# Mutating a minibinder against phosphoribosyl-AMP cyclohydrolase

A tyrosine sits on a loop of our target, offering a binder both an aromatic ring and a hydrogen-bonding hydroxyl. The target is bacterial phosphoribosyl-AMP cyclohydrolase, an enzyme of histidine biosynthesis. Our 73-residue minibinder faces it with two helices.

Target sequence: MDEAVLQGVKFGADGLVCAVAQDWQSGRVLMVAWMNAEALAQTAATGYAHYYSRSRQKQWMKGESSGHTQKVHELRLDCDGDAVVMRIEQNGGIACHTGRESCFYKVWRDGVWQTADAVIKDEAEIYGGADRR

Starting binder: SREFLIRIKDRYVQRMLKVAAEYGFKNDQAVYATMAEMQKLVNKAAETGDVEGFKKEAKAVHDDYIEKVKRSR

The predicted pose of the binder on its target:
Amino acid sequence: MDEAVLQGVKFGADGLVCAVAQDWQSGRVLMVAWMNAEALAQTAATGYAHYYSRSRQKQWMKGESSGHTQKVHELRLDCDGDAVVMRIEQNGGIACHTGRESCFYKVWRDGVWQTADAVIKDEAEIYGGADRR
Amino acid sequence: SREFLIRIKDRYVQRMLKVAAEYGFKNDQAVYATMAEMQKLVNKAAETGDVEGFKKEAKAVHDDYIEKVKRSR
């Protein structure tokens, strides 16, 4: 495990740092998630995005089972050390479990949060028909 | 080029991930370690220019992982 990537990173009290994933070509923000030290180190070492799930208390590689992996083209640390930004190549072009390119698909317009982005791939096709109810 | 070497690594990585998933492995530390080893091979080959040596080593690392996964069943 390459520990050098952890230099200057300010993990919060919960041991996590904010991680922003942007599309490597368009710069569009695709998702925001969390990394513990192990997830950040594995991201740097493997070249693929790893995150930490607070609900499962476990780090994981995005898309490991589904094939919707995130290849990291660039990793940046903010000036305060408390957030990282990645330019990633999203395998399959769909970062969100809803089947949209980005998890940020609602826009504030006319006093209401409105869905602004199309579903590109049905959720059943992404997860093999698993019921999400 | 580094980009070319990374594309070769990515093909092996995708194959290893597919096999791991097929055999029921989740959060497999062995696949992560193998991926990191392959990234080190990319870095070495990018520095030395030895593309053919890289191809041989990457294949060997990939095949060893696949064999170990299949034996674990």

Every structure and outcome here reflects a prediction model's view of the interface, not a lab measurement. Each step mutates the reference, meaning the best binder so far, and only improvements carry forward.

## Step 1: M35V and A36V

On the binder's second helix, M35 rests against target residues T46, Y48 and M61, and A36 against target A45. Together, the mutations greatly weaken predicted binding. No reliable pose emerges. Valine is shorter than methionine and suits helices less well than either original residue, but neither mutation can be blamed alone.

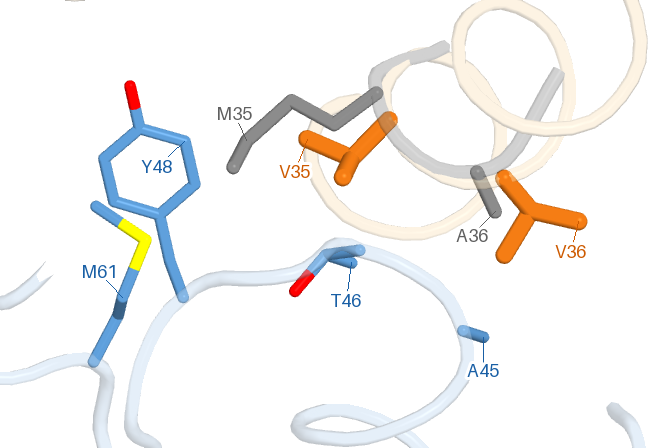
M35V and A36V overlaid on the reference pose, with old side chains gray, new ones orange, and target A45, T46, Y48 and M61 blue. The close-ups each come from a single predicted structure, whose polar contacts are dashed; the text follows the consensus of the predictions, so the two can differ.

## Step 2: N27D

N27, in a binder loop, hydrogen-bonds through its backbone to target E64. When N27D is introduced, the modelled complex is much weaker. Its geometry is uncertain, but a new negative charge near a glutamate is a plausible cause.

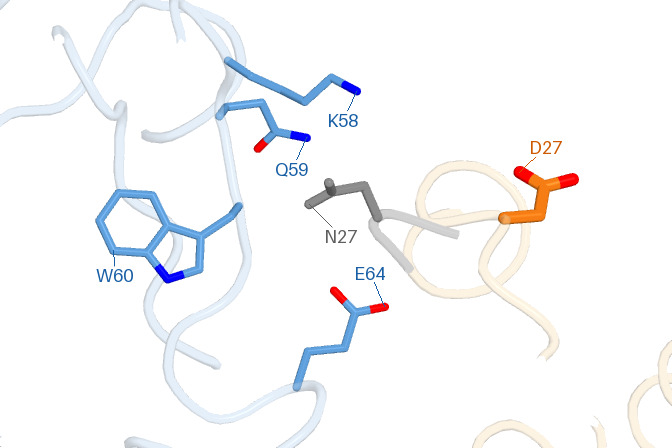
N27D overlaid near target Q59, W60 and E64.

## Step 3: R7Y and Q39W

R7, on the first helix, forms a salt bridge with target E89, while Q39, on the second, grazes target A45 and T46. The variant's predicted grip is far looser than before, with no dependable pose. Either the loss of arginine's charge or tryptophan's bulk could be responsible.

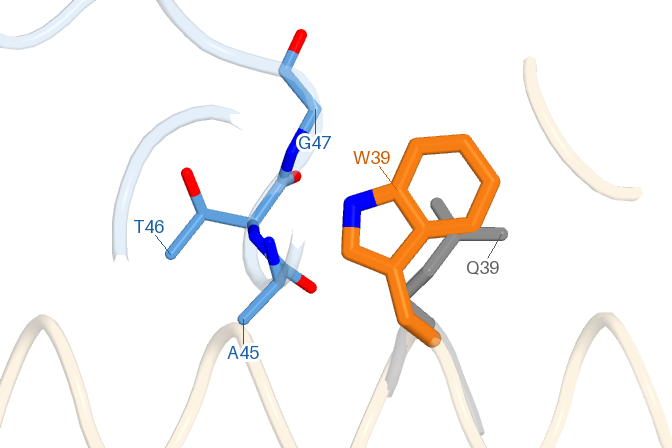
Q39W overlaid near target A45, T46 and G47.

## Step 4: D28L

D28, on the second helix, only brushes target E64. Carrying D28L, the computed complex appears much less stable than the reference. So faint a contact does not explain this. Aspartate often stabilizes the start of a helix, a job leucine may do poorly.

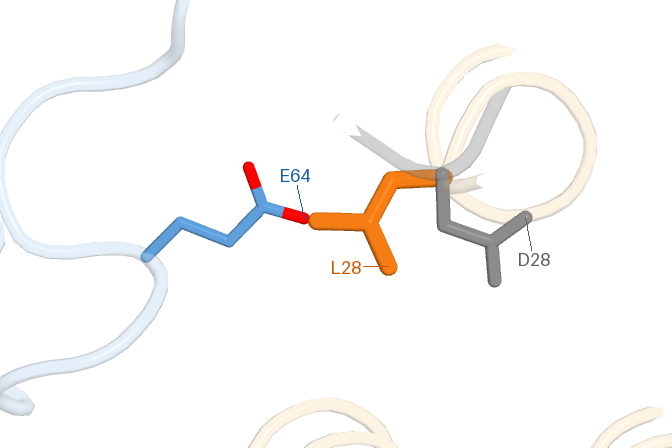
D28L overlaid beside target E64.

## Step 5: Y32F

Y32, on the second helix, nestles among target Q42, H50, M61 and E64, hydrogen-bonding to the last. Y32F sharply weakens predicted binding. Phenylalanine lacks only the hydroxyl, which suggests that this group's hydrogen bonding helps anchor the binder.

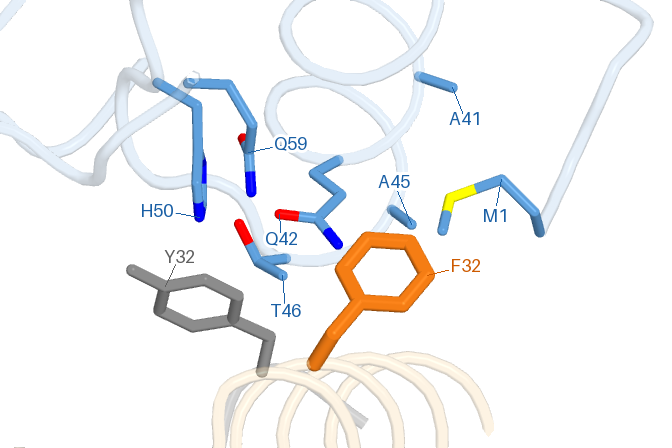
Y32F overlaid near target Q42, T46 and H50.

## Step 6: L17E

L17, on the first helix, leans on target M61. With L17E, the predicted complex is far weaker. The binder has no convincing placement, probably because burying a charge against methionine is costly.

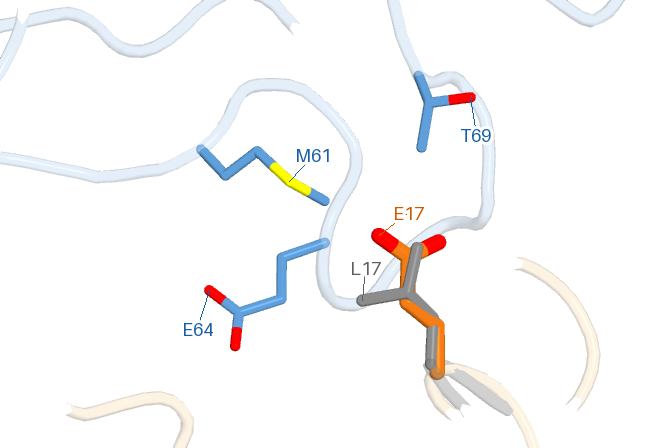
L17E overlaid near target M61, E64 and T69.

## Step 7: A20K

A20, on the first helix, makes no lasting contact with the target. The A20K variant's modelled grip is far tighter than before, and it becomes the reference.

Lysine reaches target E64 to form a salt bridge, the likely source of the gain. Elsewhere, binder A36 and Q39 settle against target T46 and A45 respectively. Binder N27 loses its hydrogen bond to E64, and binder D28 now lies near that like-charged residue.

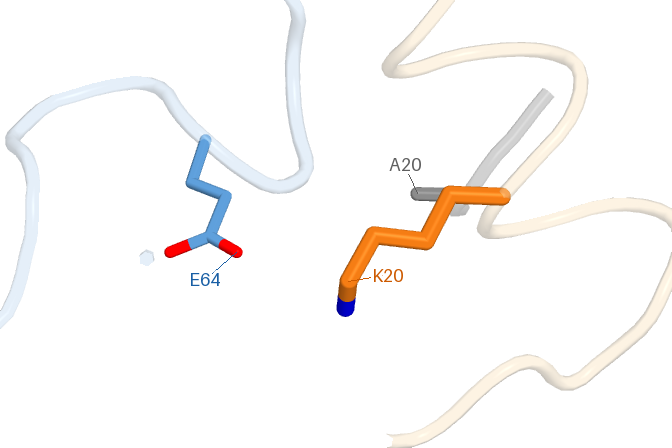
A20K beside target E64.

## Step 8: E3L

E3, early in the first helix, lies against target W24. Carrying E3L, the computed complex appears more stable than the reference, so the mutation stays. Leucine touches the same tryptophan, and its nonpolar surface probably suits the ring better, even though a few packing contacts elsewhere are lost.

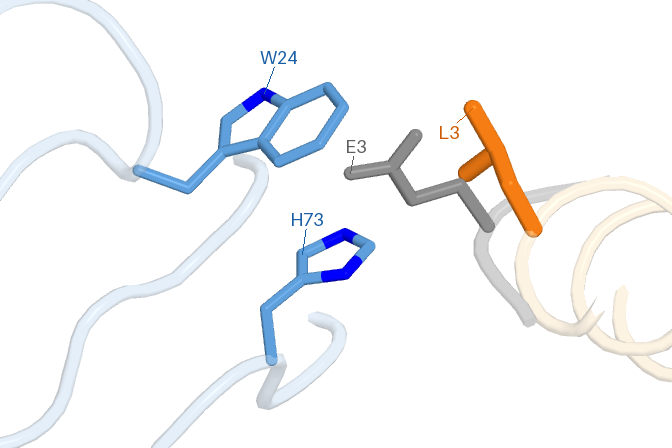
E3L with target W24 and H73.

## Step 9: L3D and L17K

These first-helix leucines touch target W24 and M61 respectively. Replacing both greatly weakens predicted binding, leaving no trustworthy pose. Each mutation puts a charge at a hydrophobic contact, so either could do the damage.

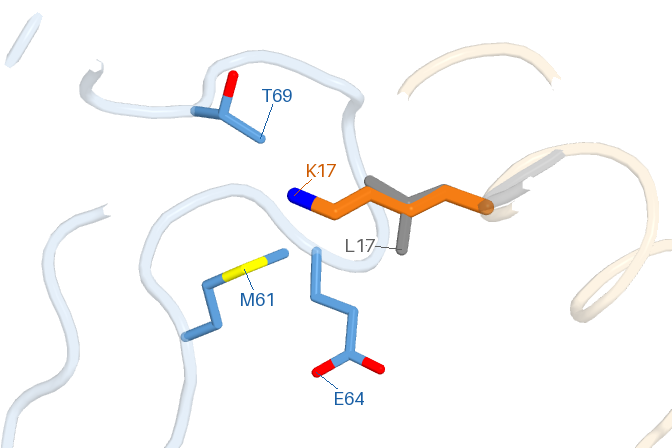
L17K overlaid near target M61, E64 and T69.

## Step 10: K20I

Binder K20 holds the salt bridge to target E64. When K20I is introduced, the modelled complex is much weaker. Isoleucine cannot pair with glutamate, supporting the idea that this position needs charge more than bulk.

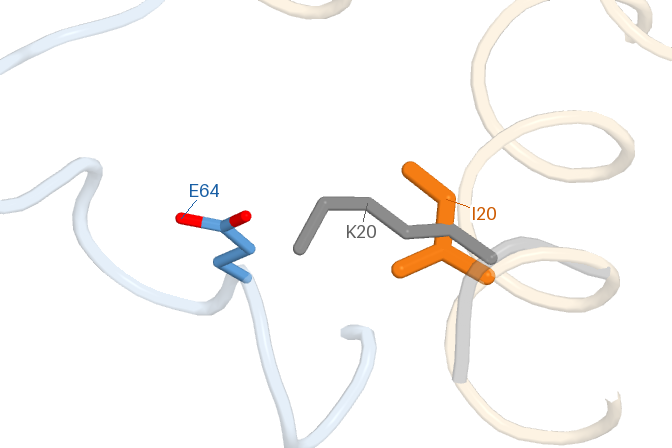
K20I overlaid beside target E64.

## Step 11: K20L and Y32R

Binder K20 and Y32 both bond to target E64, and Y32 also touches target Q42, H50 and M61. This variant's computed grip is far looser than before. Its contacts cannot be resolved, and losing either the salt bridge or the aromatic ring might be enough.

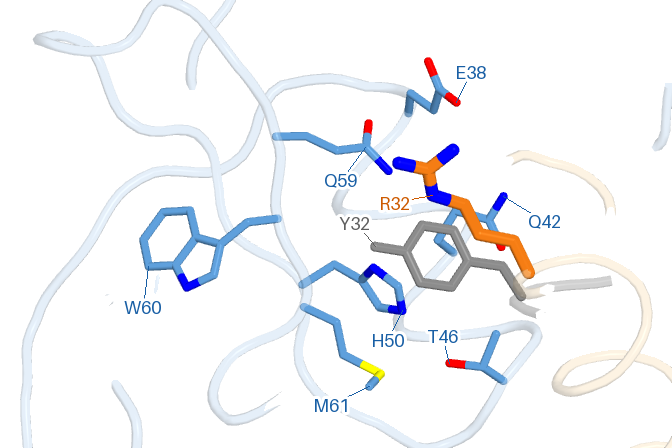
Y32R overlaid near target Q42, H50 and M61.

## Step 12: K9Q

K9, on the first helix, touches target Y48 and hydrogen-bonds to the backbone of target T46. Carrying K9Q, the predicted complex appears more stable than the reference, and the variant takes its place.

Glutamine keeps the Y48 contact and hydrogen-bonds to target K71. Binder I6 and Q39 also engage K71, although binder D10 loses its salt bridge there. Removing a positive charge near this target lysine may let it settle more comfortably.

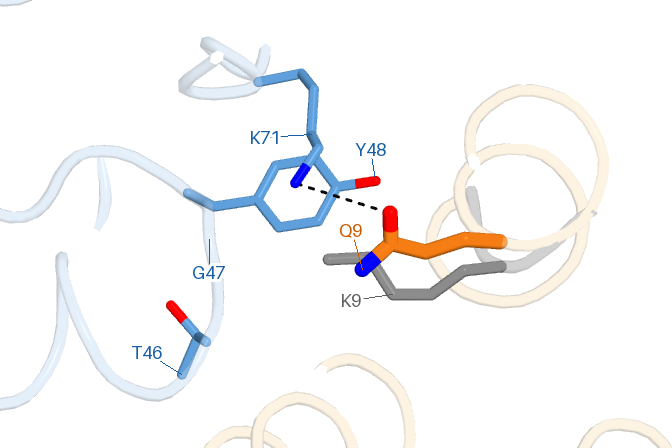
K9Q with target T46, Y48 and K71.

## Step 13: A36L

Binder A36 sits against A45 on a target helix. A36L weakens predicted binding. Leucine still touches A45, but binder Y32 shifts toward target T46, losing its packing with H50 and M61 and its hydrogen bond to E64. The larger side chain seems to dislodge its neighbor one turn away.

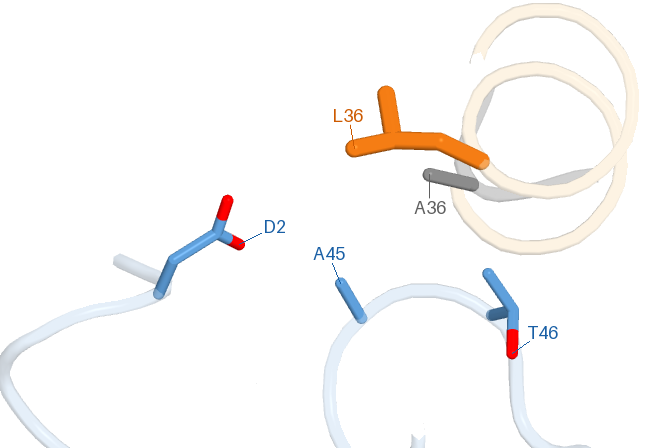
A36L with target A45 and T46.

## Step 14: D10P

D10, within the first helix, hydrogen-bonds to target Y48. With D10P, the computed complex is far weaker. Proline cannot make that side-chain bond and probably distorts the helix too.

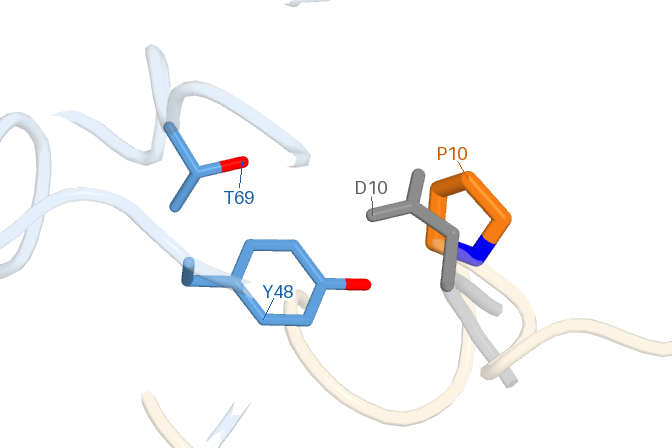
D10P overlaid near target Y48 and T69.

## Step 15: Q9D

Binder Q9 touches target Y48 and hydrogen-bonds to target K71. The Q9D variant's predicted grip is much looser than before. No clear pose shows why an acid fares poorly beside a lysine. Aspartate may be too short, or may destabilize the helix.

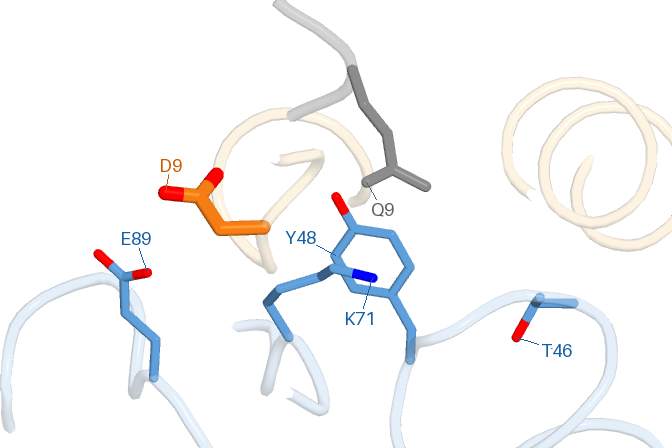
Q9D overlaid near target Y48, K71 and E89.

## Step 16: R7M

Binder R7 pairs with target E89. Carrying R7M, the modelled complex appears less stable than the reference. Methionine finds no consistent partner, pointing to the lost salt bridge as the cause.

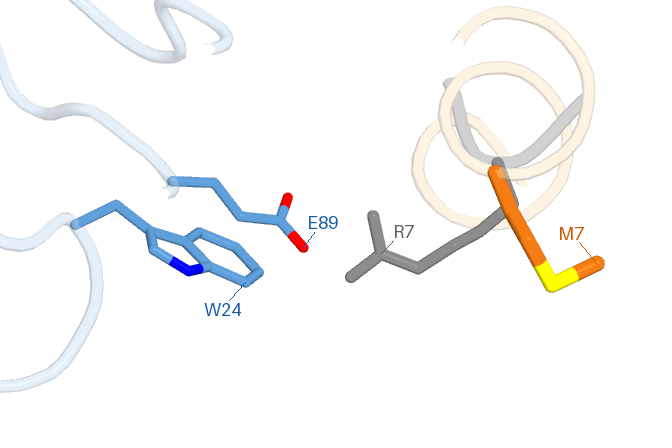
R7M with target W24 and E89.

## Step 17: D10L and Y32N

Binder D10 hydrogen-bonds to target Y48, while binder Y32 bonds to target E64 and touches Q42, H50 and M61. The two mutations severely weaken predicted binding, and the pose becomes uncertain. Both helices give up a well-placed side chain, so the loss may be shared.

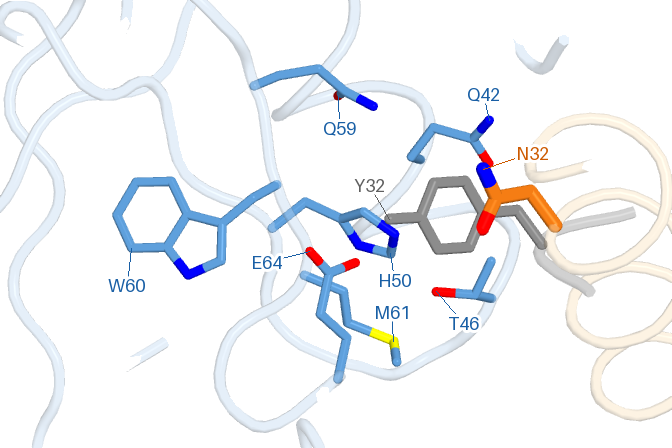
Y32N overlaid near target Q42, H50, M61 and E64.

## Step 18: D28S and Q29E

At the start of the second helix, D28 lies near the like charge of target E64, and Q29 hydrogen-bonds to target Q42. When both mutations are introduced, the predicted complex is tighter, and both are kept.

Binder S28 hydrogen-bonds to E64, whereas binder E29 loses the Q42 bond and sits near the negative target E38. Trading repulsion for a hydrogen bond could explain the gain, but neither mutation is tested alone.

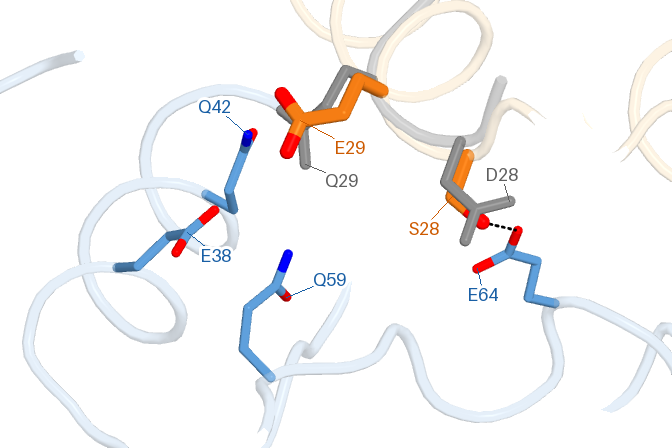
D28S and Q29E with target E38, Q42 and E64.

## Step 19: L3R and R7N

Binder L3 rests on target W24, and binder R7 pairs with target E89. The variant's computed grip is looser than before. The new R3 touches W24 and takes over the salt bridge, while N7 has no steady partner. One arginine apparently does not replace two separate contacts.

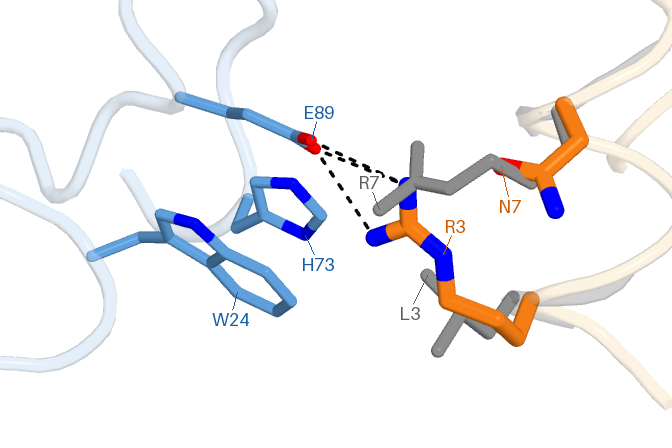
L3R and R7N with target W24, H73 and E89.

## The resulting design

The best design comes from step 18 and carries E3L, K9Q, A20K, D28S and Q29E. It is predicted to bind far better than the start, with a confidently modelled interface.

Final binder: SRLFLIRIQDRYVQRMLKVKAEYGFKNSEAVYATMAEMQKLVNKAAETGDVEGFKKEAKAVHDDYIEKVKRSR

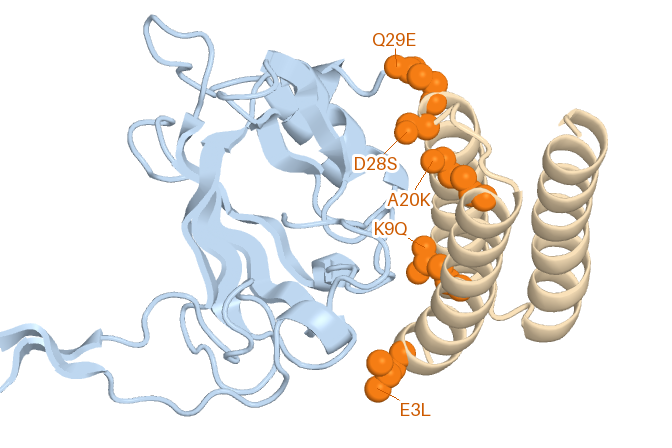
The final complex, with the target pale blue, the binder pale orange and mutated side chains as orange spheres.

## What this target wants

On the binder's first helix, the predictions favor hydrophobic L3, V13 and L17 against target W24, Y48 and M61, and positive R7 and K20 opposite target E89 and E64. Binder Q9, D10 and Q14 supply hydrogen bonds to target K71, Y48 and T69, though positions 13 and 14 are never varied.

On the second helix, they favor tyrosine at 32, hydroxyl included, and a small residue at 36. Binder M35 and Q39 add packing, and neutral S28 bonds to target E64, but the evidence for these side chains comes from paired mutations.

The predictions argue against a charge at binder position 17, aspartate at 9 or 27, large hydrophobic residues at 20 or 28, and proline at 10. Above all, they favor meeting target E64 with a positive charge and hydrogen-bond donors.